Researcher: The target, a four helix bundle protein from Flavobacterium, presents aromatic rings among polar and charged groups. A binder has to cover the greasy surfaces without cutting polar atoms off from water and leaving them unpaired.

The target sequence is: MKITLKLSPQQLSTLVYSFQVLASLFSNDSRALKVSQSILDKVRLKCNKKHLEFQENYKVFPGRKKISFTLEFHEAHYLEEFISIVIQQPQSDYDRNILRYIQTRLDQKLT

The starting minibinder, of 66 residues, is: PSAEEIKAALKEKARELIEQGMRDKNEIMDDVAEYHYEEFGTLDRGFAEYGFREVMRMLAEVAAAQ

Backbone model:
């Protein structure tokens, strides 16, 4: 089962930046965290790829379009859990609002 | 254009959208960001953060007036 997310370029940028905390989340090497990390690394790479594709197209087709990408059901689940941790970190209200929006969209599609 | 001119333009755009009846902060911010890019050719995070603070302030004012 696949979940489709549509994000603005600014929303995707915030999500890509949020993955910077992955290394600190995995400083405790439990097996459960290692499984999470493997799945989240795949999601991170997918998001990075879309972000780079947008940047290349942005110069040619200046951006009003939403960026679509697909997640497997389990990928979306782990992304939602990751966001629930990251949203508690110090950050601007702008970034926290975006993360809350993405979390809400994921929750709606997972329910 | 100066930083203050850009901020003023983003604030005015947000005000116009809210006066037109928009209330969803994420939809308003999408339109403000599109306006920012169309008018000034950039998508700067600092101005996006400013715009968000102004949108939230304006939406709170509207809610209090109702």
């Amino acid at each position: 089962m696949k979940i489709t997310l549509k994000l603005s370029p600014q929303q995707l940028s915030t999500l890509v930046y949020s993955f910077q905390v992955l290394a600190s989340l995995f400083s405790n090497d439990s097996r459960a965290l290692k499984v999470s990390q493997s799945i989240l690394d795949k999601v991170r790479l997918k998001c990075n790829k879309k972000h780079l594709e947008f940047q290349e197209n942005y110069k040619v087709f200046p951006g009003r379009k939403k960026i679509s990408f697909t997640l497997e059901f389990h990928e979306a689940h782990y992304l939602e859990e990751f966001i629930s941790i990251v949203i508690q970190q110090p950050q601007s209200d702008y970034d926290r609002n975006i993360l809350r929006y993405i979390q809400t969209r994921l929750d709606q599609k997972l329910t | 254009p100066s930083a203050e001119e850009i901020k003023a333009a983003l604030k005015e755009k947000a005000r116009e959208l809210i006066e037109q009846g928009m209330r969803d902060k994420n939809e308003i911010m999408d339109d403000v960001a599109e306006y920012h890019y169309e008018e000034f050719g950039t998508l700067d995070r600092g101005f996006a953060e400013y715009g968000f603070r102004e949108v939230m302030r304006m939406l709170a004012e509207v809610a209090a007036a109702q």

Modeller: The structures, and every verdict on whether binding improves, declines or holds, are computed rather than measured. Each variant mutates the binder and is compared with the current lead, initially the starting design.

Researcher: Binder N26, in helix 2, hydrogen bonds to target N97 and rests against Y101. What does N26M do?

Modeller: It gives a poorer predicted binder. Methionine meets target I98 instead, and binder K25 loses its contact with N97. A nonpolar contact probably cannot replace the amide's hydrogen bond.

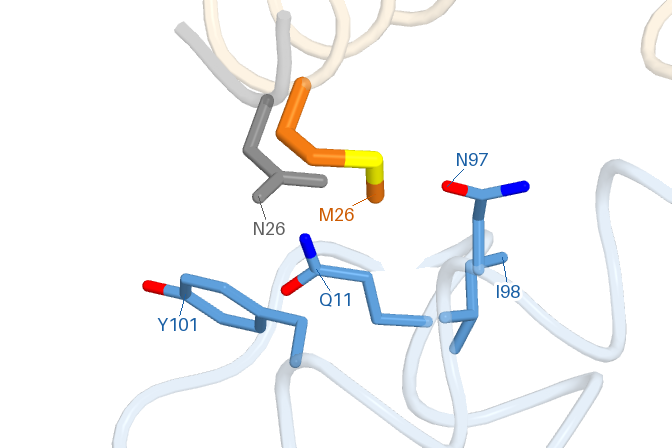
N26M with target Q11, N97, I98 and Y101, showing the old side chain in gray, the new in orange and target residues in blue. Only one of the repeated predictions is pictured each time, with dashes for its possible hydrogen bonds; only those that persist from model to model count as bonds in the text.

Researcher: What about N26E+E49Q? Binder E49, in helix 3, hydrogen bonds to target S92, touches Y94 and sits near the similarly charged D95.

Modeller: The calculation disfavors it. The binder docks differently, with E26 forming a salt bridge to target K109 and Q49 finding no lasting partner. Either mutation could be responsible.

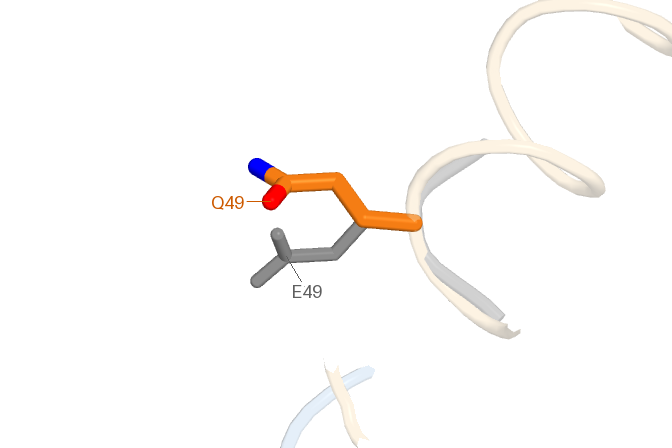
E49Q, with the old binder laid onto the new pose.

Researcher: Binder E38, in helix 2, forms a salt bridge with target R64. How does the shorter E38D fare?

Modeller: The modelled interaction is about the same, and the current lead stays. Aspartate makes no steady target contact, which suggests that this salt bridge contributes little.

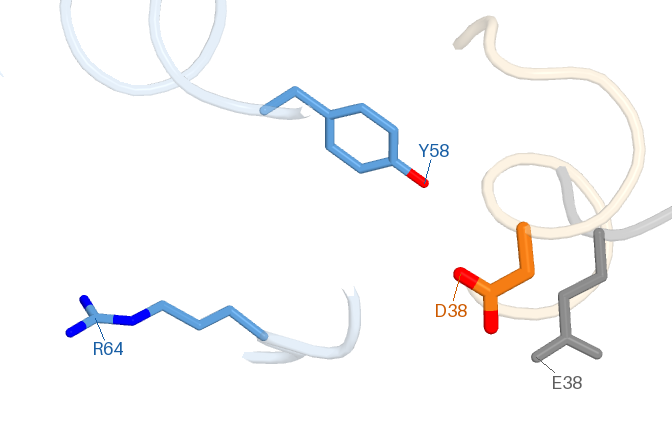
E38D with target Y58 and R64.

Researcher: A33P+E49L changes a helix 2 alanine that grazes target Q10, plus the glutamate beside target S92 and Y94. What happens?

Modeller: It comes out far behind in the prediction, with no reliable placement on the target. Proline may disrupt the helix, and leucine cannot keep the side-chain hydrogen bond, but their effects are not separated.

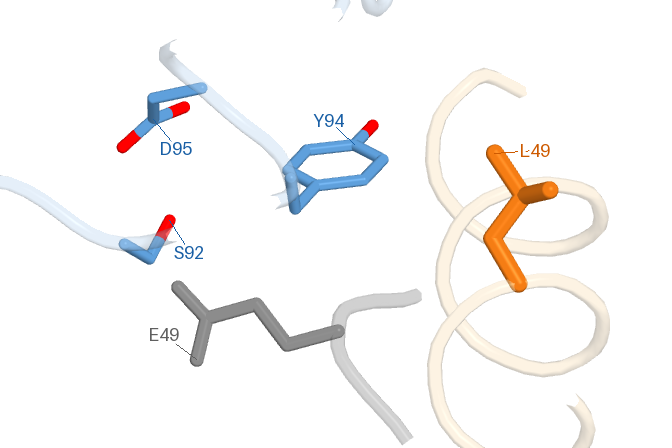
E49L laid onto the earlier pose, with target S92, Y94 and D95.

Researcher: Binder Y37, in helix 2, lies against target Y58 and P62, while binder F52, in helix 3, covers D93, Y94 and N97. And with Y37I+F52S?

Modeller: That variant is much less likely to bind, by the model, and its position is uncertain. Removing both rings plausibly takes away packing at separate parts of the site.

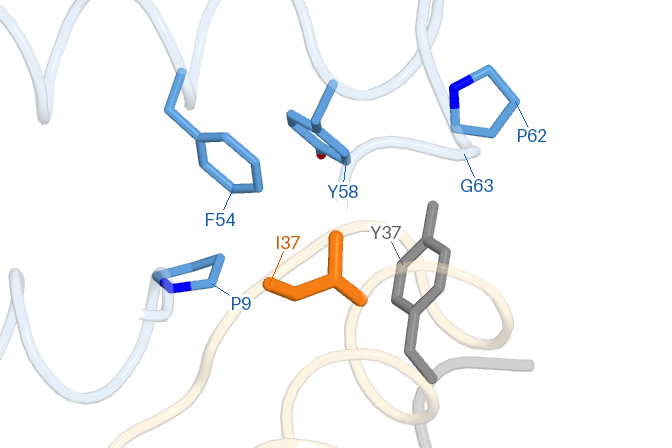
Y37I with target P9, F54, Y58, P62 and G63.

Researcher: Binder A48, in helix 3, touches target Y94. How does A48F compare?

Modeller: It is a poorer predicted binder. No trustworthy complex emerges, so I can only infer that a rigid phenyl ring fits badly beside Y94.

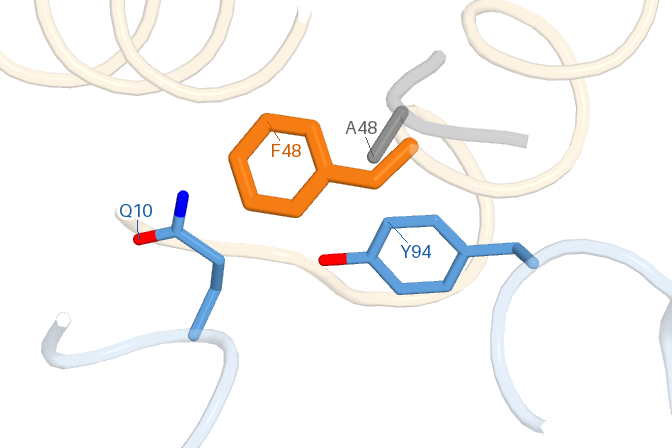
A48F with target Q10 and Y94.

Researcher: Binder M29, in helix 2, just brushes target Y94, which binder F52 also contacts. What about M29Y+F52M?

Modeller: The calculation strongly disfavors it and settles on no dependable arrangement. A ring added at 29 apparently fails to make up for the one removed at 52, and it may do harm itself.

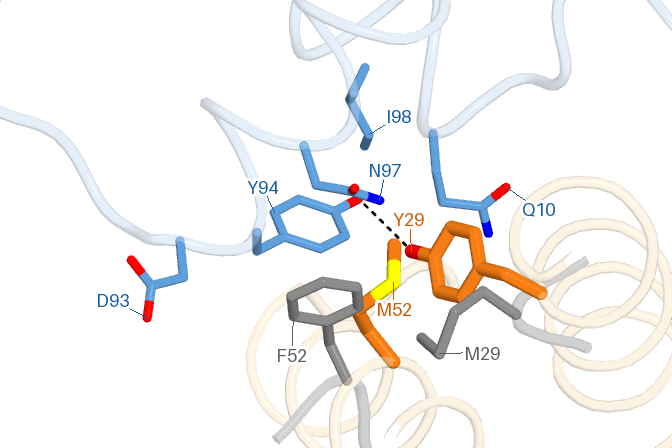
M29Y+F52M with target Q10, D93, Y94, N97 and I98.

Researcher: E38R reverses the charge that pairs with target R64. What is the result?

Modeller: It comes out ahead in the prediction and becomes the current lead. R38 hydrogen bonds to the backbone of target F61. Elsewhere, binder M29 gains a backbone hydrogen bond with target Q10 and packing against Y94, and binder D30 gains a hydrogen bond to target S8. The benefit may come from helix 2 seating better as a whole.

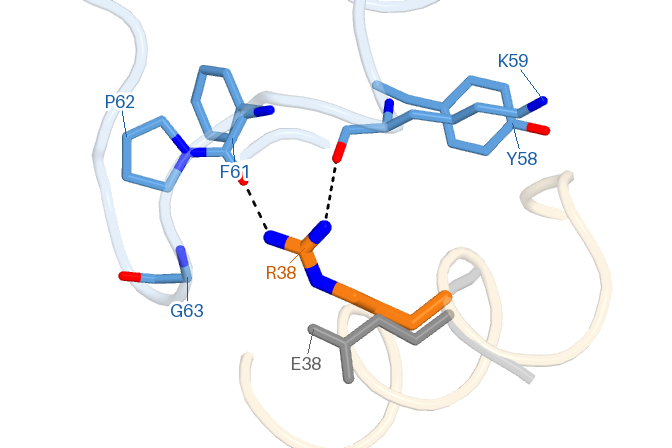
E38R with target Y58, F61, P62 and G63, the old binder laid onto the new pose.

Researcher: Binder D30 now hydrogen bonds to target S8 and Q10 and pairs with K66, while binder N26 still bonds to N97. How does N26T+D30N do?

Modeller: The modelled interaction gets much weaker. T26 only skims target Q11 and Y101, and N30 keeps just the S8 bond. Shorter reach at 26 and lost charge at 30 could both contribute.

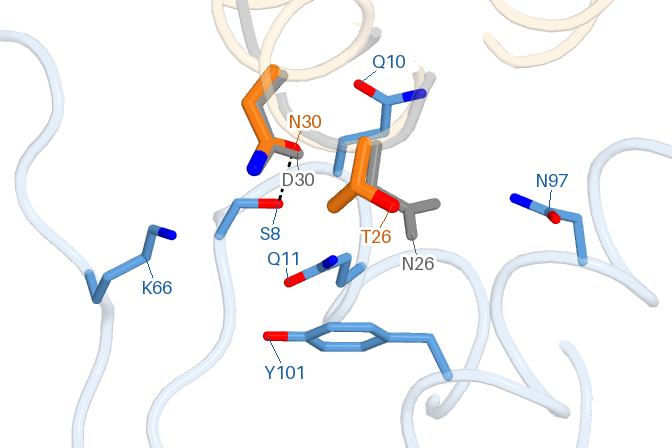
N26T+D30N with target S8, Q10, Q11, K66, N97 and Y101.

Researcher: R38P+F52L replaces the arginine bonded to target F61 and the ring over target D93, Y94 and N97. What follows?

Modeller: A far poorer predicted binder, which cannot be placed with confidence. Proline may distort helix 2, and leucine lacks phenylalanine's broad face, though neither mutation appears alone.

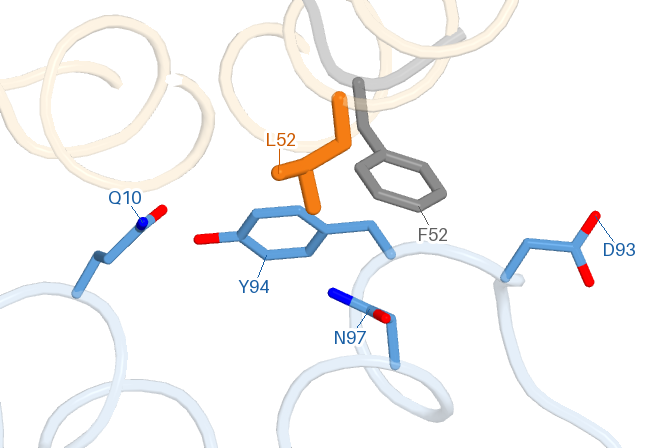
F52L laid onto the earlier pose, with target Q10, D93, Y94 and N97.

Researcher: Binder K25, in helix 2, lies along target N97 and hydrogen bonds to it, and binder M29 engages Q10 and Y94. What does K25V+M29H do?

Modeller: It falls far behind in the prediction. H29 still touches Y94 but lacks the backbone bond with Q10, and V25 has no stable partner. Valine is short, nonpolar and less suited to helices, which may account for part of the loss.

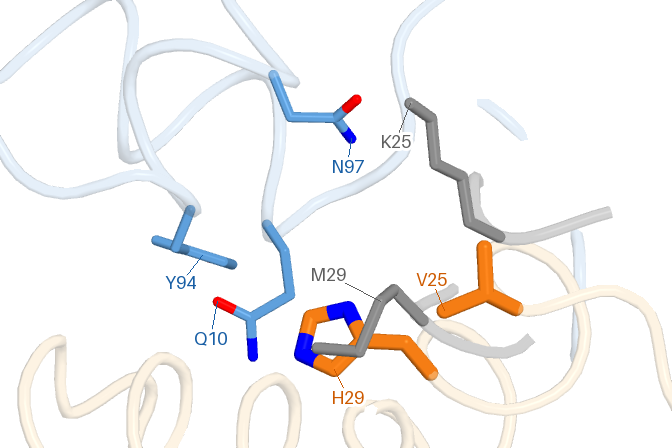
K25V+M29H with target Q10, Y94 and N97.

Researcher: E49N removes the charge near target D95, at the position contacting target S92 and Y94. Does that matter?

Modeller: The prediction is roughly level, so E49 stays. N49 keeps the packing and hydrogen bonds to the backbone of target D93 and Y94, while binder R53 gains a salt bridge to D93. However, binder M29 and D30 lose their bonds to target Q10, so gains and losses may cancel.

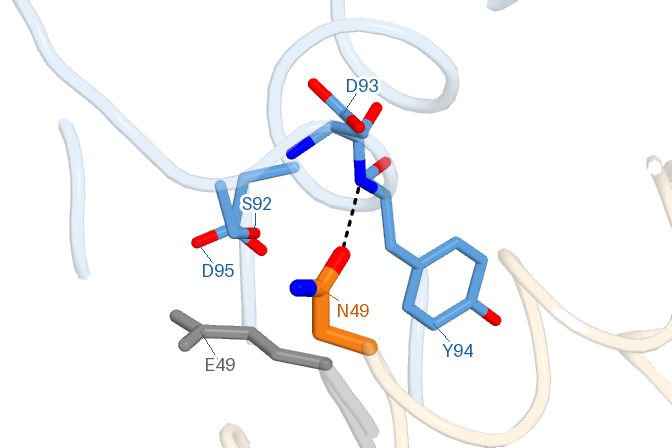
E49N with target S92, D93, Y94 and D95.

Researcher: In the current lead, Y37 rests on target P9 and F54, and E49 on target S92 and Y94. What about Y37M+E49H?

Modeller: It is strongly disfavored by the calculation. H49 preserves the packing and the S92 hydrogen bond, whereas M37 keeps F54 but loses P9. That points toward the missing ring at 37, without clearing histidine.

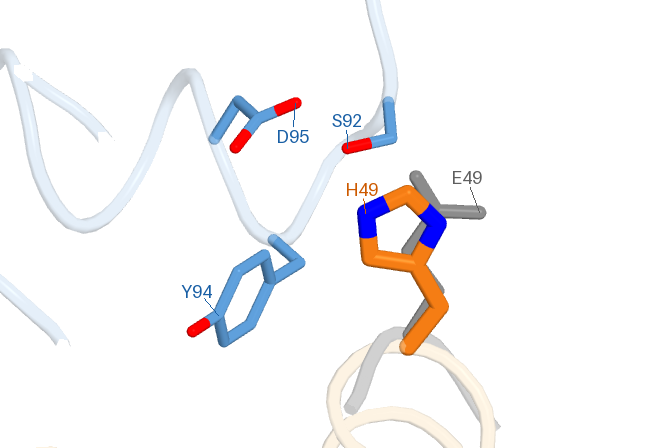
E49H with target S92, Y94 and D95.

Researcher: Y37W+R38K alters that same tyrosine and the arginine bonded to target F61. How does it compare?

Modeller: It is a better predicted binder and becomes the current lead. W37 spans target P9, F54 and Y58, while K38 only brushes F61, P62 and G63. The larger ring probably covers this nonpolar patch well enough to outweigh the lost hydrogen bond, although lysine's share is unknown.

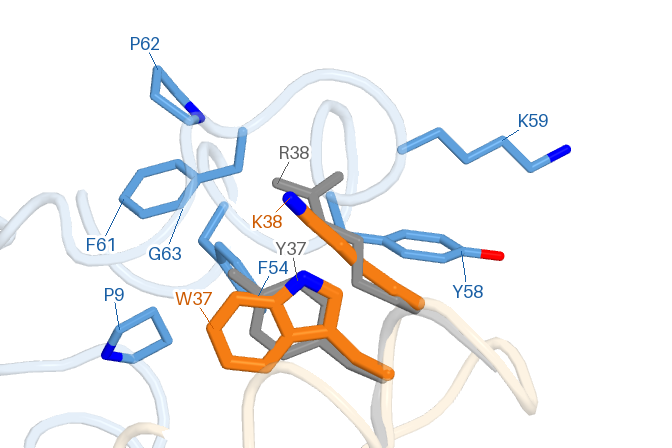
Y37W+R38K with target P9, F54, Y58, F61, P62 and G63.

Researcher: D30S+E49M replaces the acid linked to target S8, Q10 and K66, and the acid against target S92 and Y94. What happens?

Modeller: The variant is much less likely to bind, by the model. M49 retains the packing, but S30 makes only glancing contact, the binder shifts, and its M29 leaves target Y94. As with the variant containing D30N, this suggests that aspartate helps anchor helix 2.

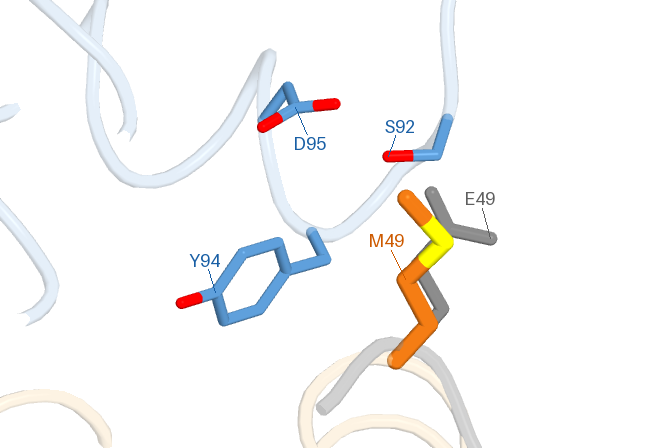
E49M with target S92, Y94 and D95.

Researcher: Binder D31, in helix 2, forms a salt bridge with target R64. What does D31E do?

Modeller: The modelled interaction gets far weaker. E31 holds no steady target contact, binder M29 and D30 lose their bonds to target Q10, and binder R45 leaves target Y17. The charge is unchanged, so the extra methylene probably misplaces the carboxylate.

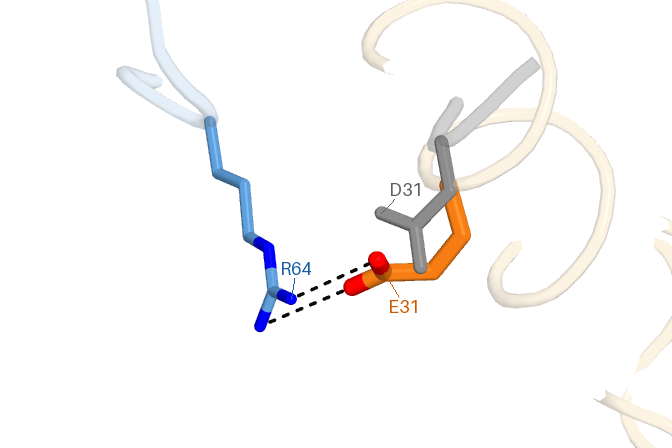
D31E with target R64.

Researcher: W37Q+K38R changes the ring on target P9, F54 and Y58, and the lysine skimming the target's F61 loop. How does it fare?

Modeller: It comes out behind in the prediction. Q37 contacts only Y58, and R38 grazes target P62. Binder G41 loses a backbone hydrogen bond with Y58, and binder L43 parts from P9. Glutamine seems too narrow and polar for this patch.

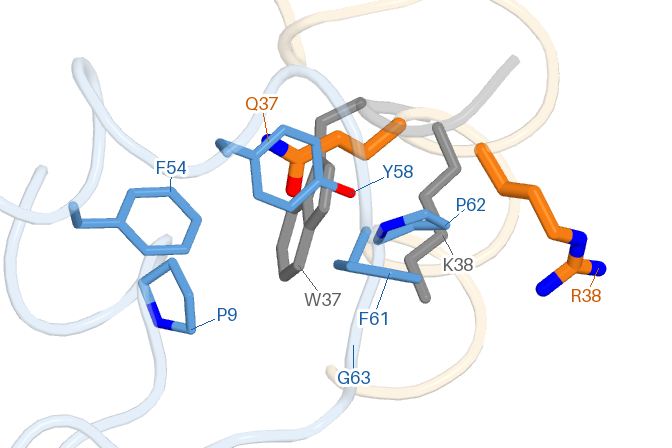
W37Q+K38R with target P9, F54, Y58, F61, P62 and G63.

Researcher: Binder A48 touches target Y94, while R53, also in helix 3, has no regular partner. What about A48L+R53N?

Modeller: The calculation favors it, making it the current lead. L48 lies against Y94, N53 lightly touches target D93, and binder M29 loses its backbone bond with target Q10. Leucine may fill space that alanine leaves open and phenylalanine fits poorly, but the contacts neither clearly explain the gain nor assign it to one mutation.

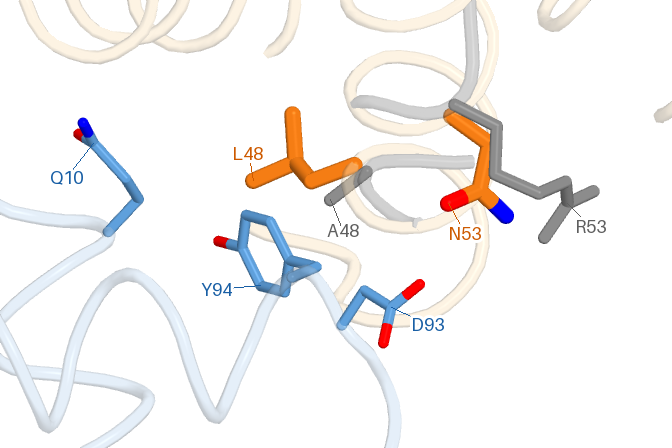
A48L+R53N with target Q10, D93 and Y94.

Researcher: Binder A33 now sits against target Q10. What does A33H do?

Modeller: It gives a much poorer predicted binder. H33 touches Q10 and hydrogen bonds to target Y94, and binder E34 and L48 gain contacts too. Yet binder D30 loses its bonds to target S8 and Q10, and binder W37 lifts off target P9. The larger side chain probably wedges more valuable contacts apart.

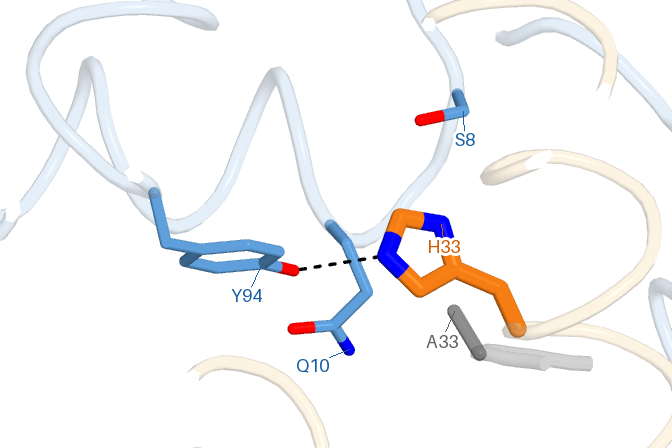
A33H with target S8, Q10 and Y94.

Researcher: Which design ranks highest overall?

Modeller: The one carrying Y37W+E38K+A48L+R53N relative to the start. It is a far better predicted binder than the starting design, with a confidently modelled interface.

Its sequence is: PSAEEIKAALKEKARELIEQGMRDKNEIMDDVAEYHWKEFGTLDRGFLEYGFNEVMRMLAEVAAAQ

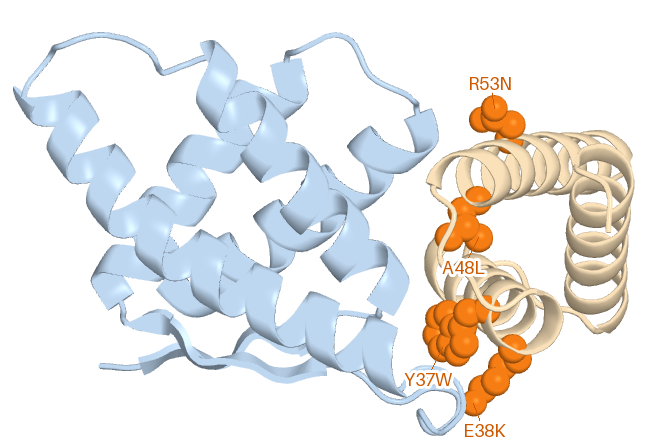
The final complex, with the target pale blue, the binder pale orange and side chains that differ from the start as orange spheres.

Researcher: What does this target want from a binder?

Modeller: The predictions favor nonpolar cover for its aromatic patches. A broad ring at binder 37 suits target P9, F54 and Y58, with binder L43 alongside. Around target Y94, they favor binder M29, L48 and an aromatic F52, though much of this evidence comes from paired mutations.

They also favor precisely placed polar groups: binder K25 and N26 hydrogen bonding to target N97, aspartate at 30 for target S8, Q10 and K66, and aspartate at 31 for target R64. Binder R45 pairs with target D95 but is never varied. Position 38 accommodates a long basic side chain, and 49 accepts glutamate or asparagine.

By the model, the things to avoid are proline in helix 2, extra bulk at 33, phenylalanine at 48, a longer acid at 31, and losing the charge at 30 or the rings at 37 and 52.